Substitutions in a minibinder against a Paenibacillus YmaF family protein

Target, a YmaF family protein from Paenibacillus (possibly a single domain): MSEFIRIDNNRGIVQPVVQTTEAPAFAHAHYFQTITDVTLDHAHRMELFTYPVNGNSTDGHVHTFQGHTLMADGHFHRYVGTTGPAVGLPNGEHYHRIVSRVDDEPFITQGNFYTTILTIPRHTHTYSGVTGRGIGSAVDPESVS

Starting minibinder: MRIKMIEFRKGRRSLVFIIKEEGDRAKLWVFWLDENGRTYFEYNSDEEYSPEEVERIMREFLELFRRQ

This is the structural model for those sequences.
């Protein structure tokens, strides 16, 4: 079950009546979950939300994203990337394609930080897939007064 | 599984929370957007939080956001 709530810090801001197909866009993000390729007999699960941006299904926008993989084989990798351009769907929603690779430095969490693991050689994994549809593109009238 | 997205605006800048809930636990992502709608700061944690903890963390970020 998904729920989207927008709260305007300035309650007096009323968007103009939308007379175009490109109303002022509000921030939206996409969920992406995948498993990397198998390299050195292991793969990593990945779960992320793209960075939110303003955009719509026809403007060719992209999202950046970053994070770290889930642990596998005693380590994780960091990643940073950019999606492909928005791919429109018949219902006006959109998604993005992601094709990228993780950083080649292996890390492990140590308390409140992470550090490299010297006994694991540097290596990378490729990953690809498509995002879910946009989250947060609809305006919810519920707001903090 | 439930995903919530909450956006707070101040002028043309935004603070965005994404909360992924499973049962009584949640994961939290926080994004600061500039005047062009681009994220310039992100916070997320591998920790799972209770609803009360999520509200506390959100309130702390809102206080920082409103001072800017």

All structures and effects described here came from computation, not from experimental measurement.

Mutant 1. Lys27Arg altered the binder's third strand. The starting design, which served as the current lead, could not be placed reliably on the target, so Lys27 had no assignable partners. The substitution was computed to be essentially neutral. The placement stayed uncertain, and Lys27 was retained. Arginine preserves the positive charge, so it probably offered little that was new.

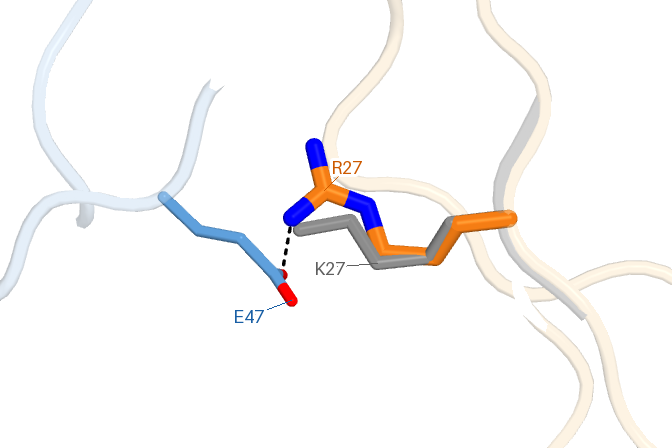
Lys27Arg near target Glu47, with the old binder laid onto the new pose; in close-ups the old side chain is gray, the new one orange and target residues blue. In every panel, a dashed line is a polar contact in that particular model; a bond that most other predictions lack is treated as absent in the text.

Mutant 2. Arg2Phe replaced a charged side chain of unknown contacts in the first strand with an aromatic one. Predicted binding was about the same, and the substitution was dropped. No dependable binding mode emerged, suggesting that a ring at this position was not enough to anchor the binder.

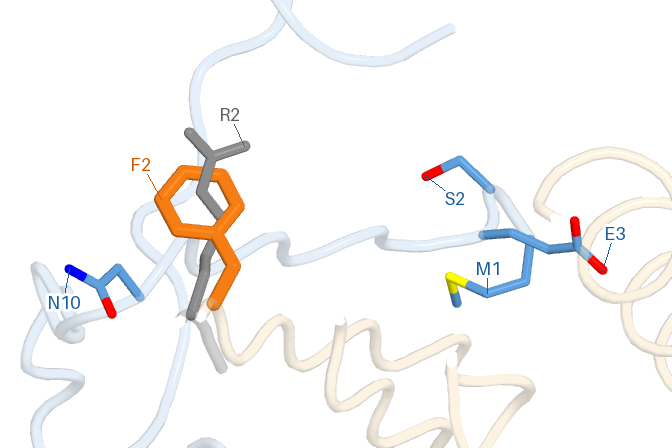
Arg2Phe with target Met1, Ser2, Glu3 and Asn10.

Mutant 3. Thr39Val changed a binder loop residue that had no established partner. The computed effect was negligible, and the current lead stood. Valine has nearly the shape of threonine, with a methyl group in place of the hydroxyl, and this small gain in hydrophobicity left the binder's position unresolved.

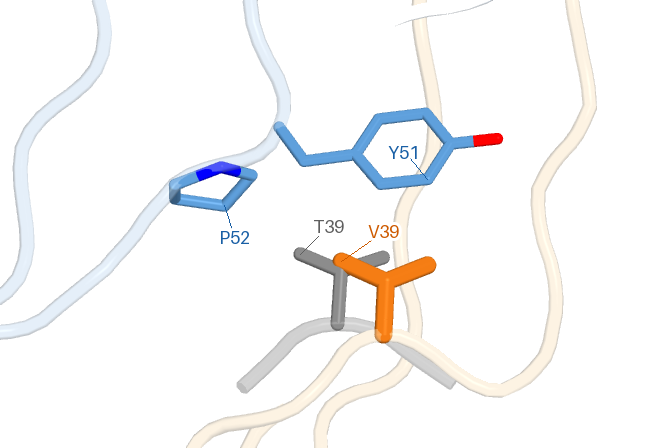
Thr39Val with target Tyr51 and Pro52.

Mutant 4. Lys10Ile put a branched hydrophobic residue in the first strand, where the lysine's contacts were undefined. It was predicted neither to boost nor to diminish binding appreciably, and it was not kept. Isoleucine generally suits strands, but this mutant had no well-defined interface either.

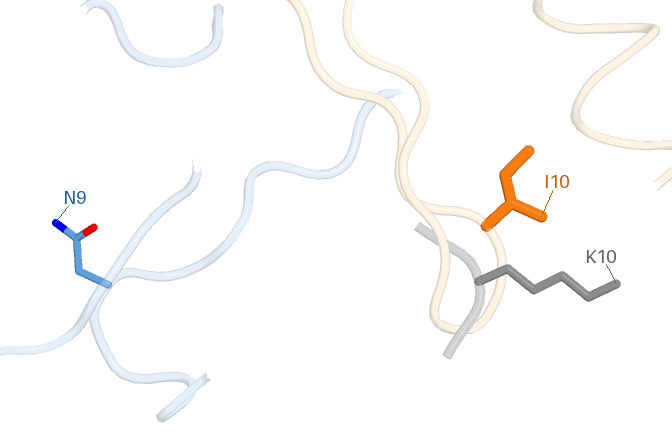
Lys10Ile with target Asn9.

Mutant 5. Arg9Lys exchanged one basic residue for another in the same strand, again with no known partners. The predicted stability of the complex hardly moved, and Arg9 stayed. The binder still lacked a settled position, unsurprisingly for so conservative a change.

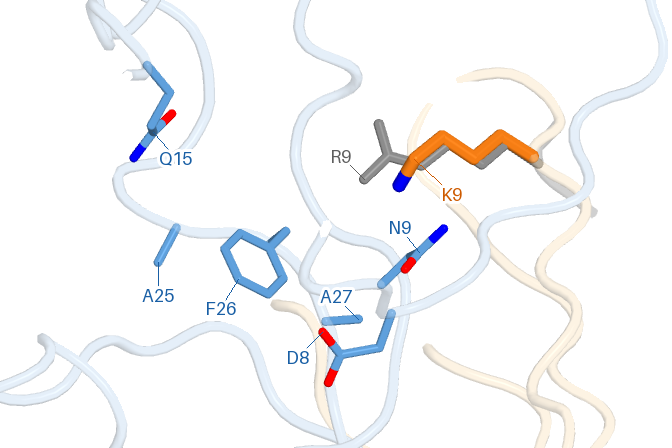
Arg9Lys with target Asp8, Asn9, Gln15, Ala25, Phe26 and Ala27.

Mutant 6. Glu7Asp shortened an acidic first-strand side chain whose contacts could not be assigned. This was computed to make little difference and was set aside. Bringing the same charge closer to the backbone did not establish a binding mode.

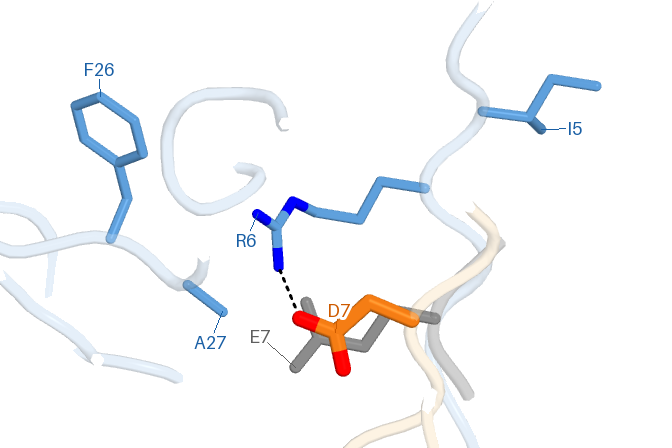
Glu7Asp with target Ile5, Arg6, Phe26 and Ala27.

Mutant 7. Met5Thr replaced a long, nonpolar first-strand residue, also without defined partners, with a short, polar one. The substitution was predicted to destabilize the complex and was rejected. Neither version could be placed reliably, so contacts gave no explanation, although the loss of nonpolar bulk may have mattered.

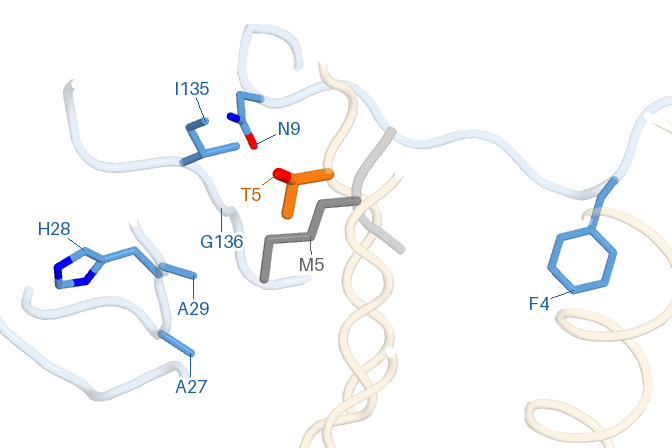
Met5Thr with target Phe4, Asn9, Ala27, His28, Ala29, Ile135 and Gly136.

Mutant 8. Phe31Leu removed an aromatic ring of undetermined contacts from the binder's third strand. The change was computed to be unfavorable, so Phe31 remained. The placement was still uncertain, but because leucine is also hydrophobic, the result hinted that size or shape mattered here.

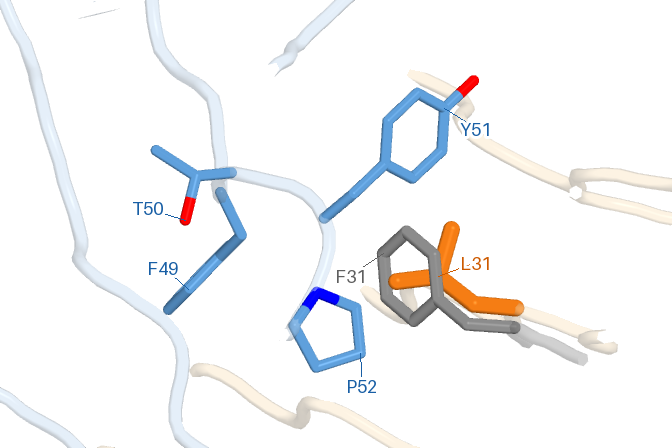
Phe31Leu with target Phe49, Thr50, Tyr51 and Pro52.

Mutant 9. Met5Trp replaced the first-strand methionine, whose partners were undefined, with a large aromatic residue. It was predicted to boost binding greatly, and this mutant became the current lead. The binder now had a credible position, with Trp5 lying against target Ala27 and His28 in a strand and Pro52, Ile135 and Gly136 in loops. The broad, rigid indole probably acted as an anchor, since small residues such as alanine and glycine leave room for a ring to approach the backbone. The order of threonine, then methionine, then tryptophan fitted a site that rewarded nonpolar bulk.

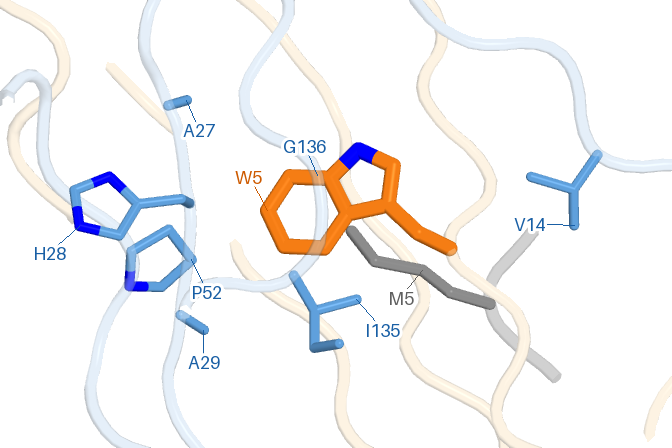
Met5Trp with target Val14, Ala27, His28, Ala29, Pro52, Ile135 and Gly136.

Mutant 10. Arg59Lys lay in the binder's helix, where the arginine made no consistent contact with the target. Computed binding was practically unchanged, and the substitution was not adopted. Lys59 also stayed clear of the target, although the binder shifted and its Trp5 reached target Ser137. A charge-preserving exchange away from the interface presumably had little to act on.

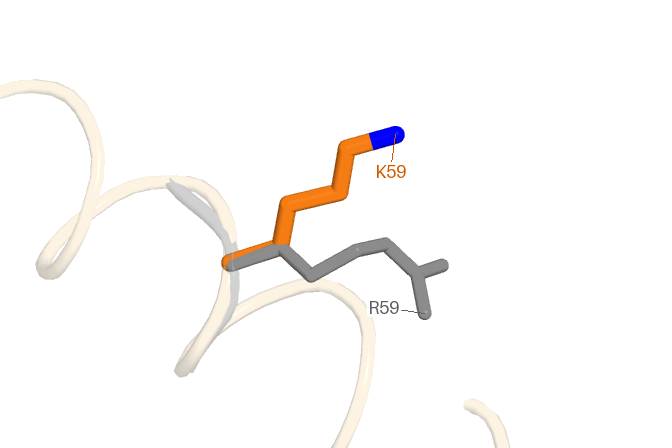
Arg59Lys, with the old binder laid onto the new pose and no target residue close enough to draw.

Mutant 11. Glu42His changed a fourth-strand residue that rested against target Tyr51 and Gln66 and formed hydrogen bonds to both. The substitution was computed to be favorable and joined Trp5 in the current lead. The binder moved, and His42 kept the hydrogen bond and close contact with Tyr51 while losing Gln66. The contacts alone therefore did not explain the gain. A largely uncharged imidazole may have suited the tyrosine ring better than a carboxylate, which is costly to remove from water.

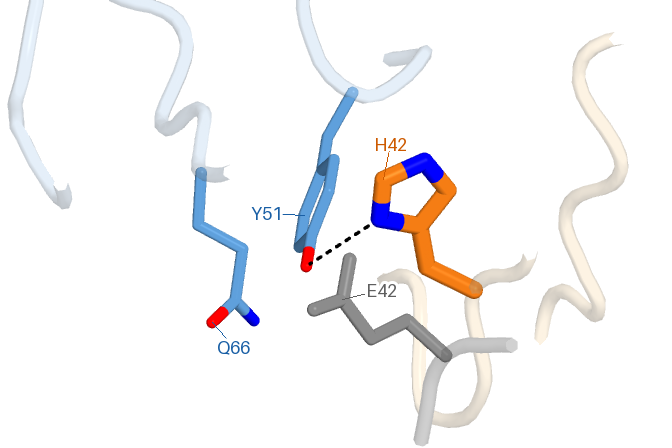
Glu42His with target Tyr51 and Gln66.

Mutant 12. Ile3Tyr enlarged a first-strand residue that lay against target Phe49 and Ile135. The complex was predicted to be about as stable as before, so the current lead kept Ile3. In a shifted arrangement, the tyrosine held both contacts and added target Tyr31. This hydrophobic patch apparently accepted either side chain, and reaching further brought no clear benefit by itself.

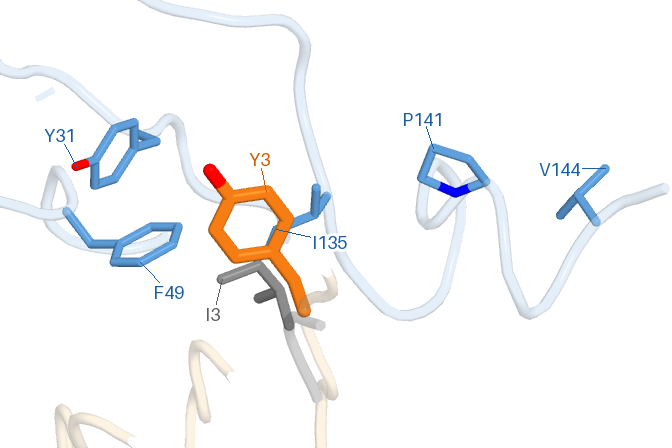
Ile3Tyr with target Tyr31, Phe49, Ile135, Pro141 and Val144.

Mutant 13. Phe31Trp enlarged the third-strand ring that sat against target Tyr51 and Pro52. It was predicted to diminish binding sharply and was discarded. Trp31 touched the same two residues, while the binder shifted and its His42 gained a hydrogen bond and contact with target Gln66. No loss of partners accounted for the result. The indole may have been too large to sit against this loop without disturbing the fit elsewhere.

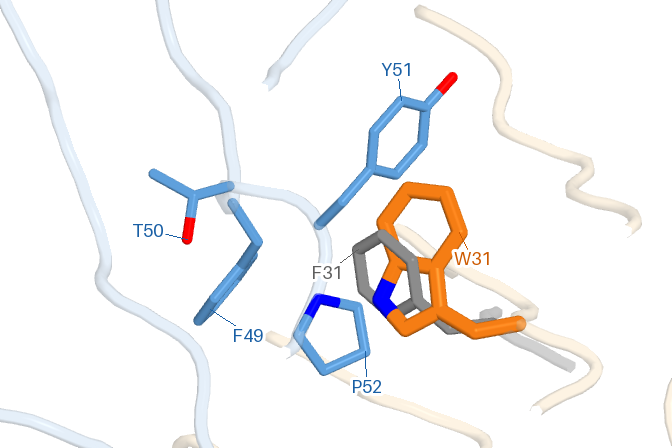
Phe31Trp with target Phe49, Thr50, Tyr51 and Pro52.

Mutant 14. Phe31Met put a flexible side chain in place of the same ring, the partner of target Tyr51 and Pro52. The computed effect was strongly unfavorable, and Phe31 was again retained. Met31 kept both contacts and added target Phe49 as the binder moved, so touching more residues did not imply a better fit. Leucine, tryptophan and methionine had all fared worse, suggesting that the site called for a flat ring of phenylalanine's size.

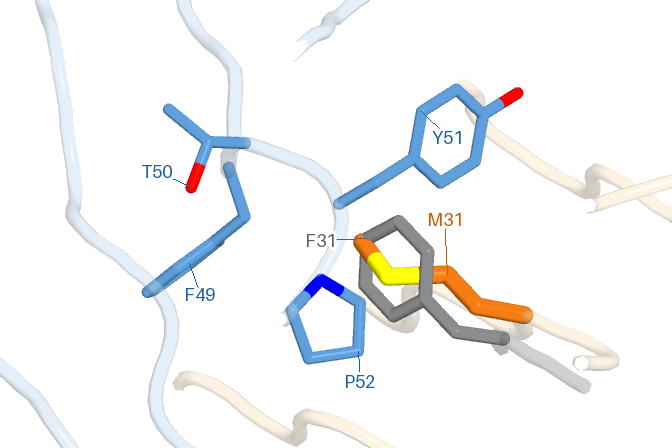
Phe31Met with target Phe49, Thr50, Tyr51 and Pro52.

Mutant 15. Glu7Val and Arg9Pro in the first strand were combined with Ile18Glu in the second. Binder Glu7 had only grazed target Ile5, Arg6 and Ile7, and binder Arg9 had brushed target Arg6, Ile7, Asp8 and Asn9, whereas Ile18 lay against target Phe49. The combination was predicted to destabilize the complex severely and was rejected. The binder could no longer be placed reliably. Proline lacks the backbone NH used in strand pairing, and glutamate would have put a charge against a hydrophobic ring. Either could have been harmful, but none of the three substitutions was tested alone.

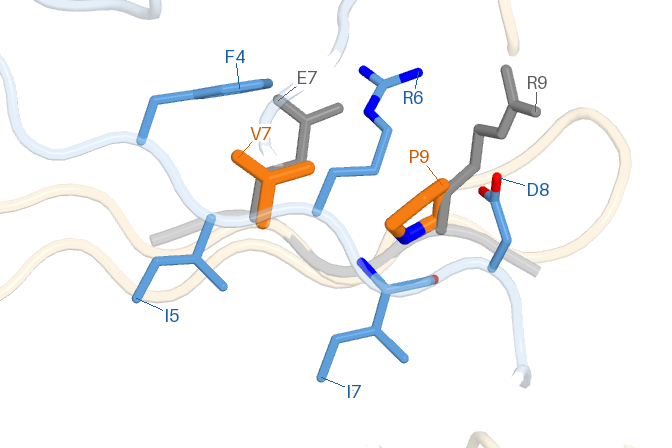
Arg9Pro and Glu7Val with target Phe4, Ile5, Arg6, Ile7 and Asp8, the mutant being laid onto the earlier design's pose.

Mutant 16. Trp29Met replaced a third-strand indole that spanned target Glu47, Leu48 and Phe49. Binding was predicted to diminish, and Trp29 stayed. Of those partners, Met29 reached only Phe49. The binder shifted, bringing its Met1 and Ile3 against target Tyr31 and its Lys20 against Phe49. These additions apparently did not make up for the broad coverage that tryptophan had given the target strand.

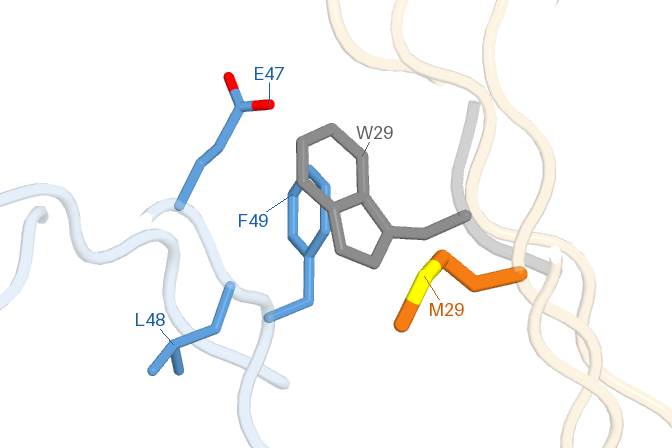
Trp29Met with target Glu47, Leu48 and Phe49.

Mutant 17. Ile3Tyr and Arg9Tyr in the first strand were combined with Thr39Val in a loop. Ile3 had touched target Phe49 and Ile135, Arg9 had skimmed target residues 6 to 9, and Thr39 had rested against target Tyr51. Together the substitutions were predicted to stabilize the complex, and all three entered the current lead. With the binder repositioned, Tyr3 added target Tyr31 to its partners, Val39 stayed against Tyr51, and Tyr9 made no lasting contact. More nonpolar surface against the target's rings may have helped, but no one substitution could be credited. Ile3Tyr alone had been neutral, Thr39Val had been neutral before the binder had a defined position, and Arg9Tyr was never tested separately.

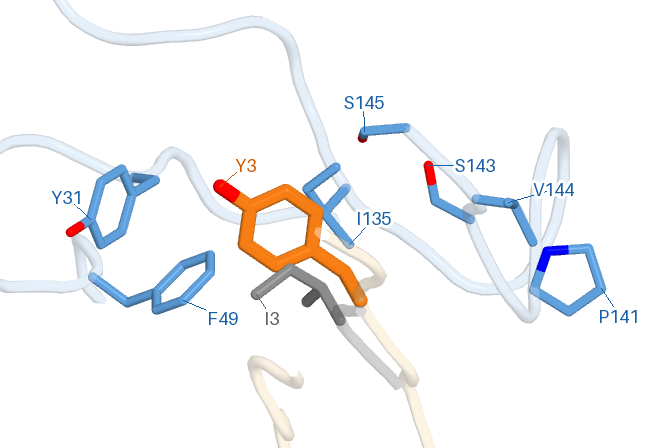
Ile3Tyr with target Tyr31, Phe49, Ile135, Pro141, Ser143, Val144 and Ser145.

The best design overall was mutant 17, carrying Ile3Tyr, Met5Trp, Arg9Tyr, Thr39Val and Glu42His. Its interface was modelled with confidence, and it was predicted to bind far better than the starting design.

Final minibinder: MRYKWIEFYKGRRSLVFIIKEEGDRAKLWVFWLDENGRVYFHYNSDEEYSPEEVERIMREFLELFRRQ

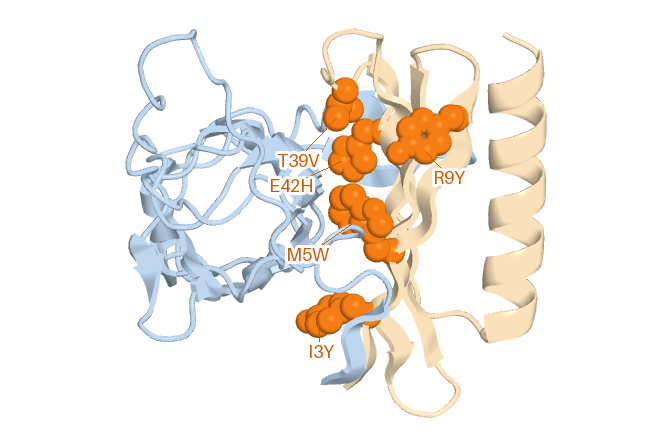
The final complex, with the target pale blue, the binder pale orange and side chains that differ from the start as orange spheres.

For this target, the predictions favored aromatic side chains fitted to their individual sites. Binder position 5 preferred tryptophan, which in the final model covered target Ala27 to Ala29, Pro52 and Ile135 to Ser137. Position 29 also favored tryptophan, lying along target Glu47 to Phe49, while position 31 favored phenylalanine, against Phe49, Tyr51 and Pro52. Around this core, position 3 accepted isoleucine or tyrosine, Ile18 supplied hydrophobic contact with target Phe49, and Val39 adjoined target Tyr51. Histidine was preferred to glutamate at position 42, where it formed a hydrogen bond to Tyr51.

Polar contacts completed the modelled interface. Binder Lys20 and Lys27 formed salt bridges with target Glu47, and binder Asp46 formed a hydrogen bond to target His68, although their importance was not tested in this binding mode.

The predictions argued against a small polar residue at position 5, methionine in place of Trp29, and any of the tested replacements for Phe31, whether larger or smaller. More tentatively, they discouraged proline in the first strand and a negative charge facing target Phe49. Throughout, additional contacts were a poor guide to predicted binding, and the size and shape of a side chain at its site appeared to matter more.